# Antibody variants against a Ner winged helix-turn-helix domain

An arginine near the end of a helix, met by paired antibody aspartates, marked the binding site on the Ner winged helix-turn-helix DNA-binding domain-containing protein from Desulfoluna. All structures and outcomes here were computed, and none was measured.

Target sequence: MTKTSMTKDEIKKDLRAIGLRPIDLAIKAEVSRSMVSHVMAGRYPGSPVRGVIADALKKEPSDIWPPKC

Starting antibody Fv: VH: QVQLQQSAAELARPGASVKMSCKASGYNFSFFNMHWIKQRPGQGLEWIGYIFPGDGDTEYNQKFRDKTTLTADKSSSTAYMQLSSLTSEDSAVYYCARADIGTAVLKYWGQGTLVTVSA VL: QAVVTQESALTTSPGETVTLTCRSSTGAVATSNYANWVQEKPDHLFTGLIGGTSTRAPGVPARFSGSLIGDKAALTITGAQTEDEAIYFCALIHNYRWVFGGGTKLTVL

Predicted complex (target, then binder):
Amino acid sequence: MTKTSMTKDEIKKDLRAIGLRPIDLAIKAEVSRSMVSHVMAGRYPGSPVRGVIADALKKEPSDIWPPKC
Amino acid sequence: QVQLQQSAAELARPGASVKMSCKASGYNFSFFNMHWIKQRPGQGLEWIGYIFPGDGDTEYNQKFRDKTTLTADKSSSTAYMQLSSLTSEDSAVYYCARADIGTAVLKYWGQGTLVTVSA
Amino acid sequence: QAVVTQESALTTSPGETVTLTCRSSTGAVATSNYANWVQEKPDHLFTGLIGGTSTRAPGVPARFSGSLIGDKAALTITGAQTEDEAIYFCALIHNYRWVFGGGTKLTVL
């Protein structure tokens, strides 16, 4: 009950800590930068872009966007 | 060949500021985070922060946030660190190190800049 | 803030396998912490060996390997050599910020 989603800013900072930018993910996922930004903000929970972000951070998607409960 | 050449040792008084440099060569300076690390005599390493020279974005260890300012000049391929309000606790060797993309390995280090703070 | 803990000193002999460990106060070390290993030789000669848990930097001898063992990051030197005598630091990324361990002095006799 105390675990919350990472914010968009936290995701961006985690990526920057390993030298990655949101545009690098957009290229990899073959989507627009705005789509990556939306998914980092928690929108479109069914998007495969969530998997691309999780893989880049070496986290499970549920560590970034915990299930609601 | 990647090289990180740091500026000369600094002798400073308490309360002053110093600004040191790290000149990079042998790679594209704008694409890699530049880290700054502190080593006090007889002690281990403390991470200070990094700068991404491509856009100037920084991240700091919270311990050093009010102590340090990281900047970069893309045209000279030089990263800078300024230490303010110096105390004896700031006497150390300060290193720059380049982190690789994705793996974050700190392969290349500068030779260090010694800062001595004395009354 | 997280505390990263390493053995203070280890002794090995040439040809032996030695493993250095890196523990986090916040819990088990994961690949998401991008464990980094740095070697310090005399007169402040630093070089990075491993990042991202297990990725060797170019030119690092194959006897150095990185892994996760139990709850810790580990640096294994398979067939230690006398020139491997050094201080080894690990660093972990926690919450986009880096934390160094205290370093392990490895003696090769």

Numbering is sequential along each chain. Antibody residues are marked VH or VL, and unmarked residues belong to the target. Initially, VH Asp55 and VH Asp57 formed salt bridges with that arginine, Arg16, while CDR-H3 met Ile18 and CDR-L1 lay against Leu57, Lys58 and Lys59. Each variant was compared with the template, the best design so far.

## VH Phe52 to Asp, VH Glu59 to Tyr, VL Ser32 to Tyr

Changing VH Phe52 to Asp, VH Glu59 to Tyr and VL Ser32 to Tyr gave a large predicted loss. In CDR-H2, the phenylalanine had rested against Arg16 and Arg21 and the glutamate had grazed Lys13; the CDR-L1 serine had contacted Lys58 and Lys59. No reliable complex emerged, and the effects could not be separated.

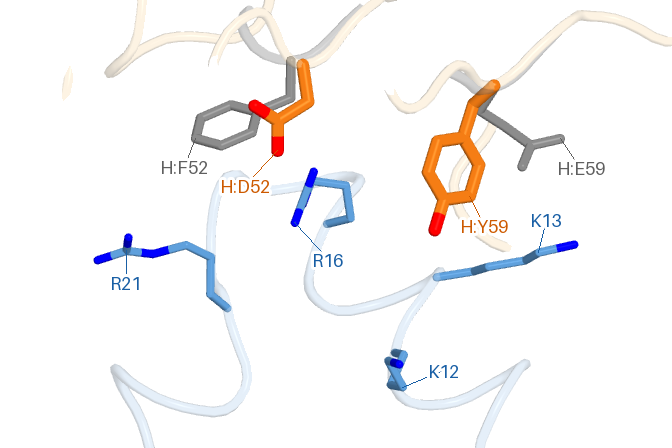
VH Phe52 to Asp and VH Glu59 to Tyr overlaid on the template pose near Lys13, Arg16 and Arg21, with old side chains gray, new ones orange and target residues blue. These views use one predicted model apiece and draw its polar contacts as dashes; only those that persist from model to model count as bonds in the text.

## VH Tyr50 to Lys, VH Glu59 to Arg, VL Tyr34 to Leu

With VH Tyr50 to Lys, VH Glu59 to Arg and VL Tyr34 to Leu, predicted binding was weaker. VH Tyr50 had lain against Arg16 and Ala17, hydrogen bonding to the Ala17 backbone, while VL Tyr34 had covered Ile18, Leu57 and Lys58. The new pose was uncertain, but losing aromatic rings and adding positive charge near basic residues were both plausible costs.

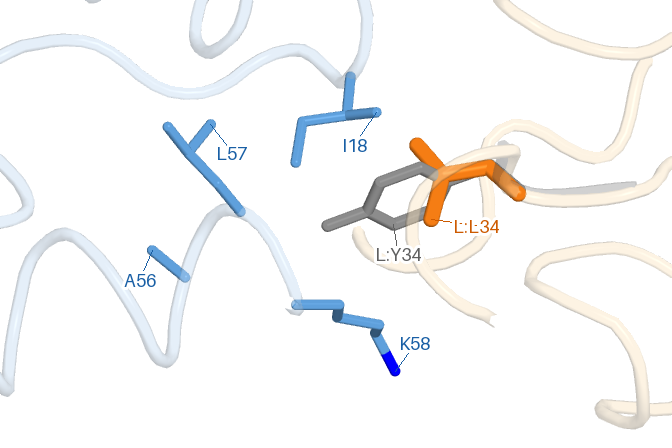
VL Tyr34 to Leu overlaid on the template pose near Ile18, Leu57 and Lys58.

## VH Glu59 to Arg

Alone, VH Glu59 to Arg was predicted to weaken binding greatly. No dependable pose was found, although reversing the charge beside Lys13 could have turned attraction into repulsion. The contacts did not explain why the preceding combination lost less.

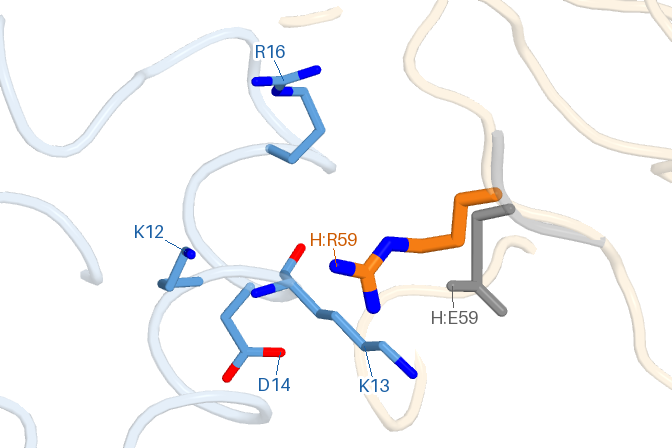
VH Glu59 to Arg overlaid on the template pose near Lys13 and Arg16.

## VL Tyr34 to Glu

VL Tyr34 to Glu made the modelled interaction much weaker. The tyrosine had combined ring packing with a hydrogen bond to the Ala56 backbone. Glutamate could not be placed reliably, and its charge probably suited Ile18 and Leu57 poorly despite the nearby Lys58.

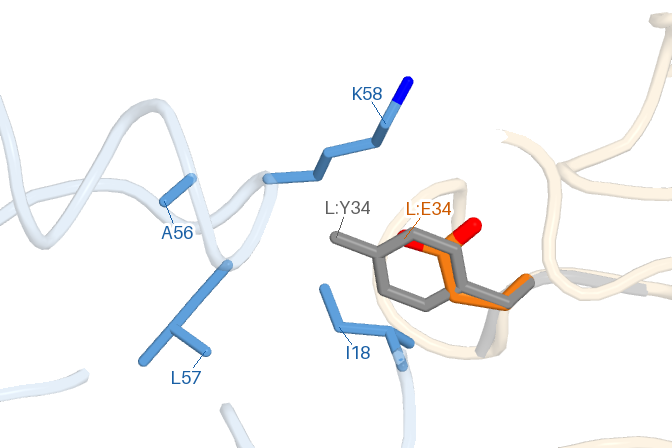
VL Tyr34 to Glu overlaid on the template pose near Ile18, Ala56, Leu57 and Lys58.

## VH Glu59 to Tyr

By itself, VH Glu59 to Tyr underperformed badly in silico, leaving the pose unresolved. Since neutral and positive replacements both lost, the acid near Lys13 seemed to matter more than its slight contact implied. This change might also have accounted for the first variant's loss.

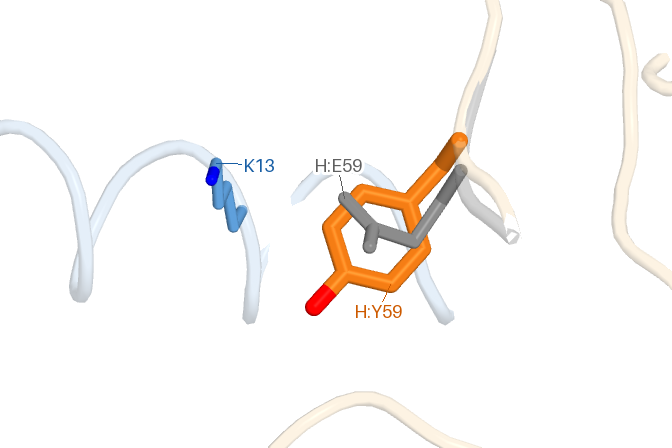
VH Glu59 to Tyr overlaid on the template pose near Lys13.

## VL Tyr34 to Phe

VL Tyr34 to Phe produced a predicted gain and became the template. The ring still covered Ile18, Leu57 and Lys58, but the hydrogen bond to Ala56 disappeared. Elsewhere, VH Ile101 reached Leu20 and VL Thr31 hydrogen bonded to the Lys58 backbone, while the VL Tyr96 backbone lost its bond to Asp14. Removing the hydroxyl may have let this largely nonpolar patch settle better.

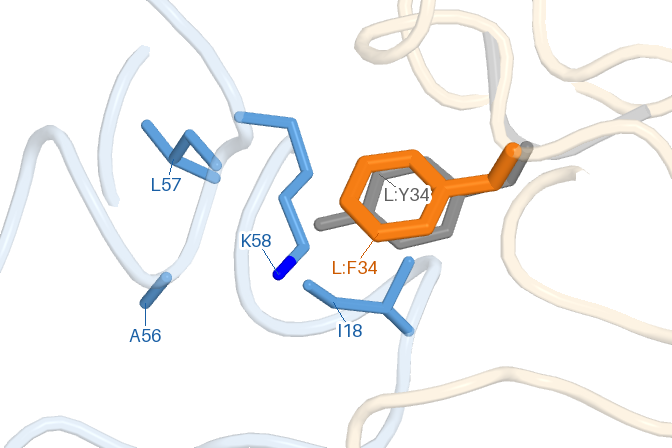
VL Tyr34 to Phe beside Ile18, Ala56, Leu57 and Lys58.

## VH Ala104 to Gly

VH Ala104 to Gly brought a large predicted loss. This CDR-H3 alanine had rested on Ile18. Glycine, which gave no trustworthy pose, lacked the methyl group for that contact and may have loosened the loop.

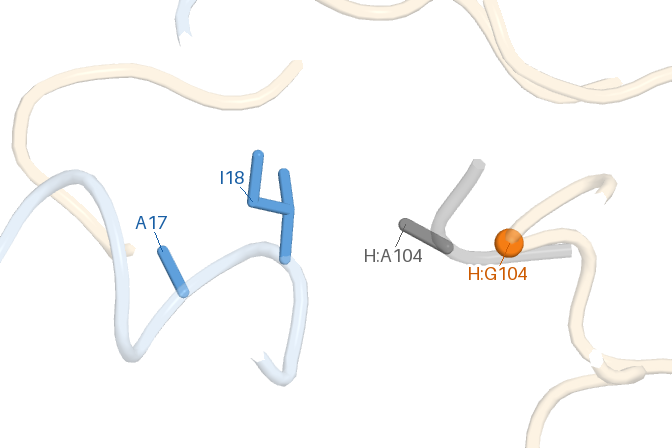
VH Ala104 to Gly overlaid on the template pose near Ala17 and Ile18.

## VH Ser30 to Thr, VH Phe52 to Asp, VH Thr103 to Asp

Together, VH Ser30 to Thr, VH Phe52 to Asp and VH Thr103 to Asp were predicted to strengthen binding, and all were carried forward. VH Asp52 replaced ring packing on Arg21 with salt bridges to Arg16 and Arg21. VH positions 30 and 103 had lacked steady contacts; now the threonine's backbone hydrogen bonded to Arg21 and the aspartate paired with Lys58. Charge complementarity probably helped, though no single change could be credited.

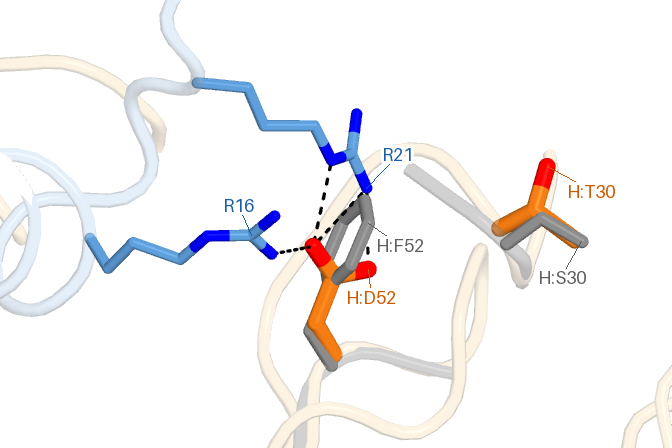
VH Phe52 to Asp and VH Ser30 to Thr beside Arg16 and Arg21.

## VH Ala104 to Asp

After VH Ala104 to Asp, predicted binding was far weaker and the pose uncertain. A carboxylate replaced the methyl group facing hydrophobic Ile18, suggesting that acids helped only where they met a suitable partner.

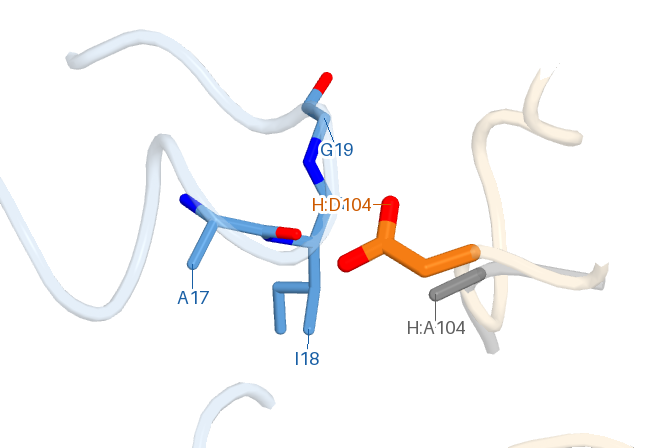
VH Ala104 to Asp overlaid on the template pose near Ala17, Ile18 and Gly19.

## VL Ser32 to Trp, VL Phe34 to Tyr, VL Tyr96 to Gln

Combining VL Ser32 to Trp, VL Phe34 to Tyr and VL Tyr96 to Gln weakened the modelled interaction sharply. The changes added bulk beside Lys59, restored the hydroxyl near Leu57 and removed a CDR-L3 ring from Lys13. Without a reliable pose, their shares remained unclear.

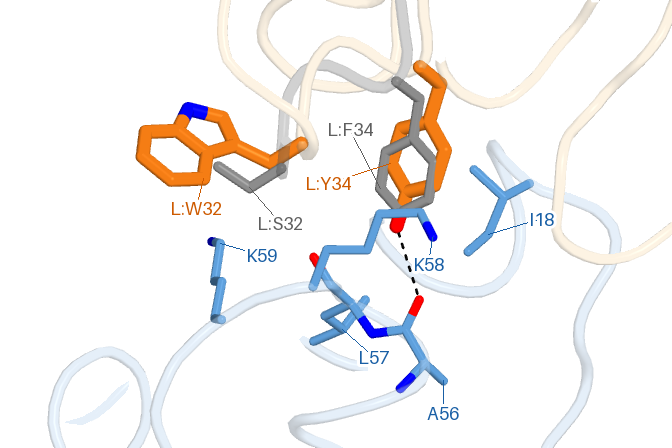
VL Phe34 to Tyr and VL Ser32 to Trp with Ile18, Leu57, Lys58 and Lys59.

## VH Asp52 to Gly

VH Asp52 to Gly caused a large predicted loss, with no settled pose. Glycine could offer neither the aspartate's salt bridges to Arg16 and Arg21 nor the earlier phenylalanine's packing, which suggested that the position needed a side chain engaging the arginines.

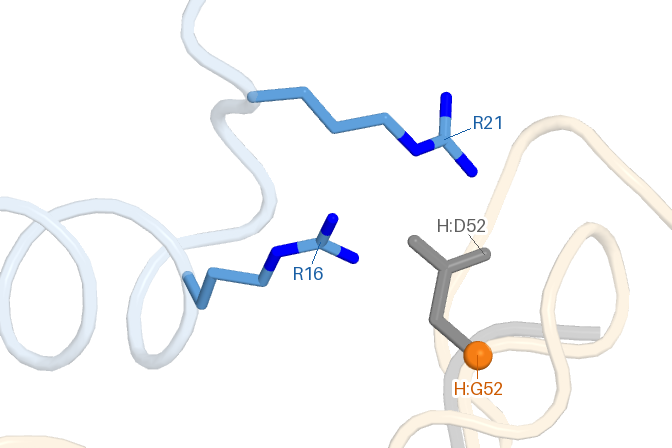
VH Asp52 to Gly overlaid on the template pose near Arg16 and Arg21.

## VH Phe31 to Trp

VH Phe31 to Trp underperformed in silico. The CDR-H1 phenylalanine had made no steady target contact, and the larger ring only brushed Arg21. These contacts did not explain the loss.

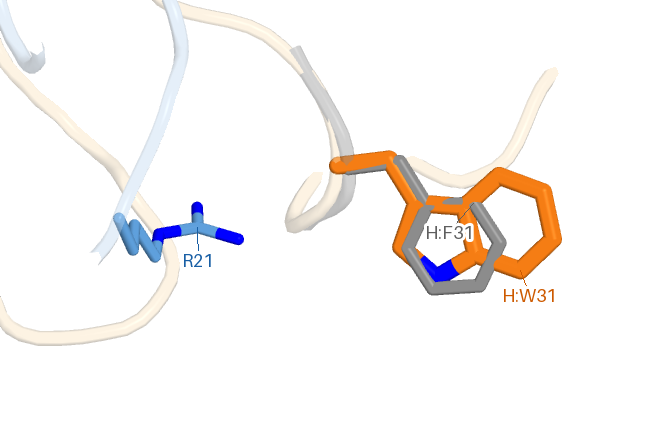
VH Phe31 to Trp beside Arg21.

## VH Asp57 to Glu, VH Ala104 to Ile, VL Ser32 to Val

Predicted binding was much weaker with VH Asp57 to Glu, VH Ala104 to Ile and VL Ser32 to Val. The variant lengthened an acid paired with Arg16 and enlarged small residues touching Ile18 and Lys59. Crowding was possible, but no dependable pose showed where.

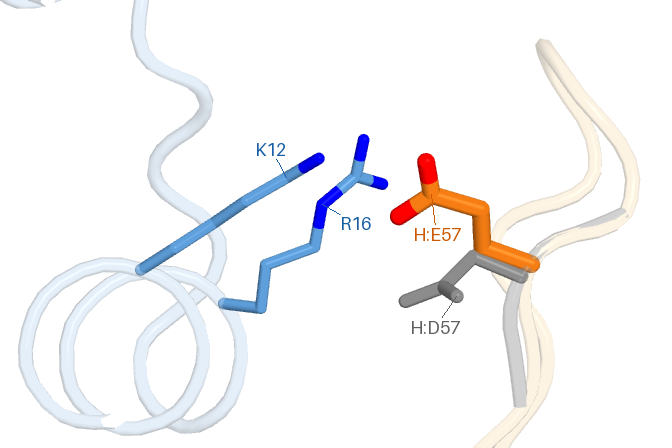
VH Asp57 to Glu overlaid on the template pose near Lys12 and Arg16.

## VL Ile93 to Leu

VL Ile93 to Leu outperformed the template in silico and replaced it. Either CDR-L3 side chain rested on Ala17, but with leucine, VL Trp98 hydrogen bonded to the Ala17 backbone and VH Tyr50 regained contact with Arg16. Moving the branch point may have let neighbouring residues fit more closely.

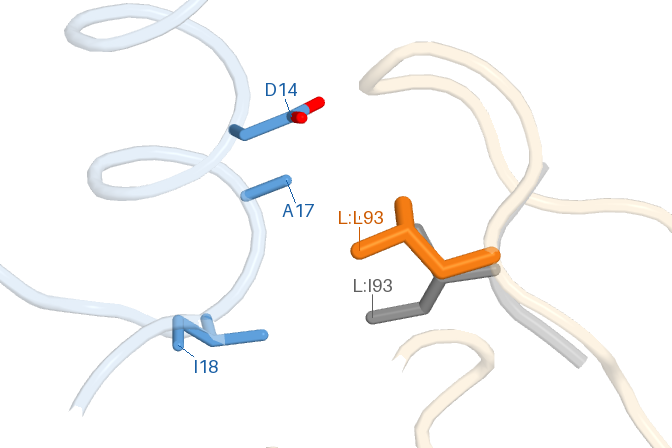
VL Ile93 to Leu beside Asp14, Ala17 and Ile18.

## VH Ala104 to Gly

On this template, VH Ala104 to Gly gave a predicted loss and was not kept. Glycine scarcely reached Ile18, and the adjacent VH Asp103 lost its salt bridge to Lys58. The alanine therefore appeared both to pack and to position the loop.

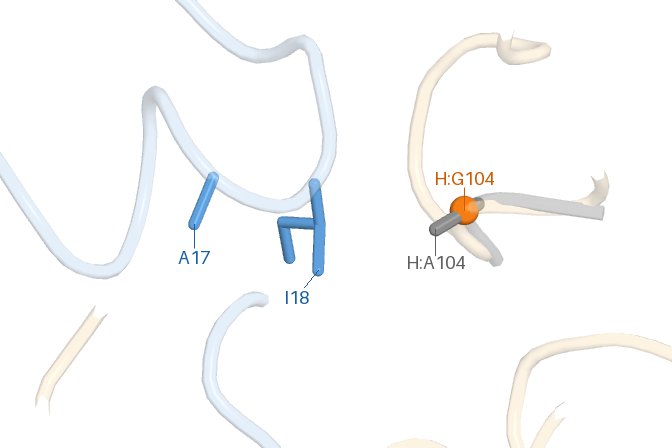
VH Ala104 to Gly beside Ala17 and Ile18.

## Best design and site preferences

The best design carried VH Thr30, VH Asp52, VH Asp103, VL Phe34 and VL Leu93. Its predicted binding was far stronger than that of the starting antibody, and its interface was modelled with confidence.

Final sequence: VH: QVQLQQSAAELARPGASVKMSCKASGYNFTFFNMHWIKQRPGQGLEWIGYIDPGDGDTEYNQKFRDKTTLTADKSSSTAYMQLSSLTSEDSAVYYCARADIGDAVLKYWGQGTLVTVSA VL: QAVVTQESALTTSPGETVTLTCRSSTGAVATSNFANWVQEKPDHLFTGLIGGTSTRAPGVPARFSGSLIGDKAALTITGAQTEDEAIYFCALLHNYRWVFGGGTKLTVL

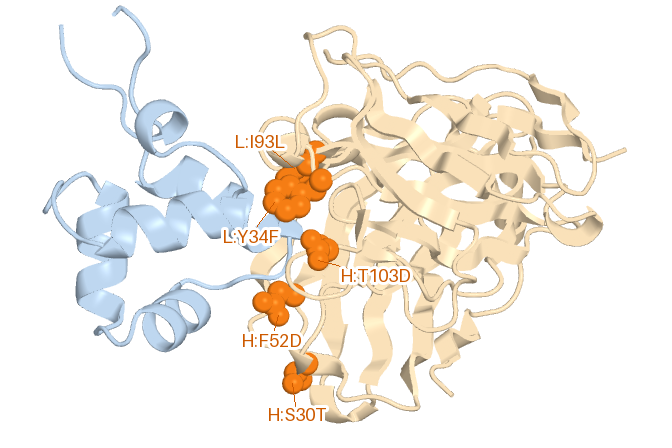
The final complex, with the target pale blue, the antibody pale orange and side chains differing from the start as orange spheres.

The predictions favored acids facing the target's basic residues: aspartates at VH 52, 55 and 57 around Arg16, with VH Asp52 also reaching Arg21, and VH Asp103 at Lys58. VH Glu59 formed a salt bridge with Lys13 in the final model. Between these charges, they favored nonpolar packing, with VL Phe34 on Ile18 and Leu57, VH Ala104 on Ile18 and VL Leu93 on Ala17. VH Asn33, VH Tyr50, VH Gly102 and VL Trp98 held the backbone from Arg16 to Ile18 through hydrogen bonds.

The predictions disfavored acids against the Ile18 patch, glycine at VH 52 or 104, arginine or tyrosine at VH 59, and tryptophan at VH 31. Larger residues at VL 32 appeared only in losing combinations, so the case against them remained tentative.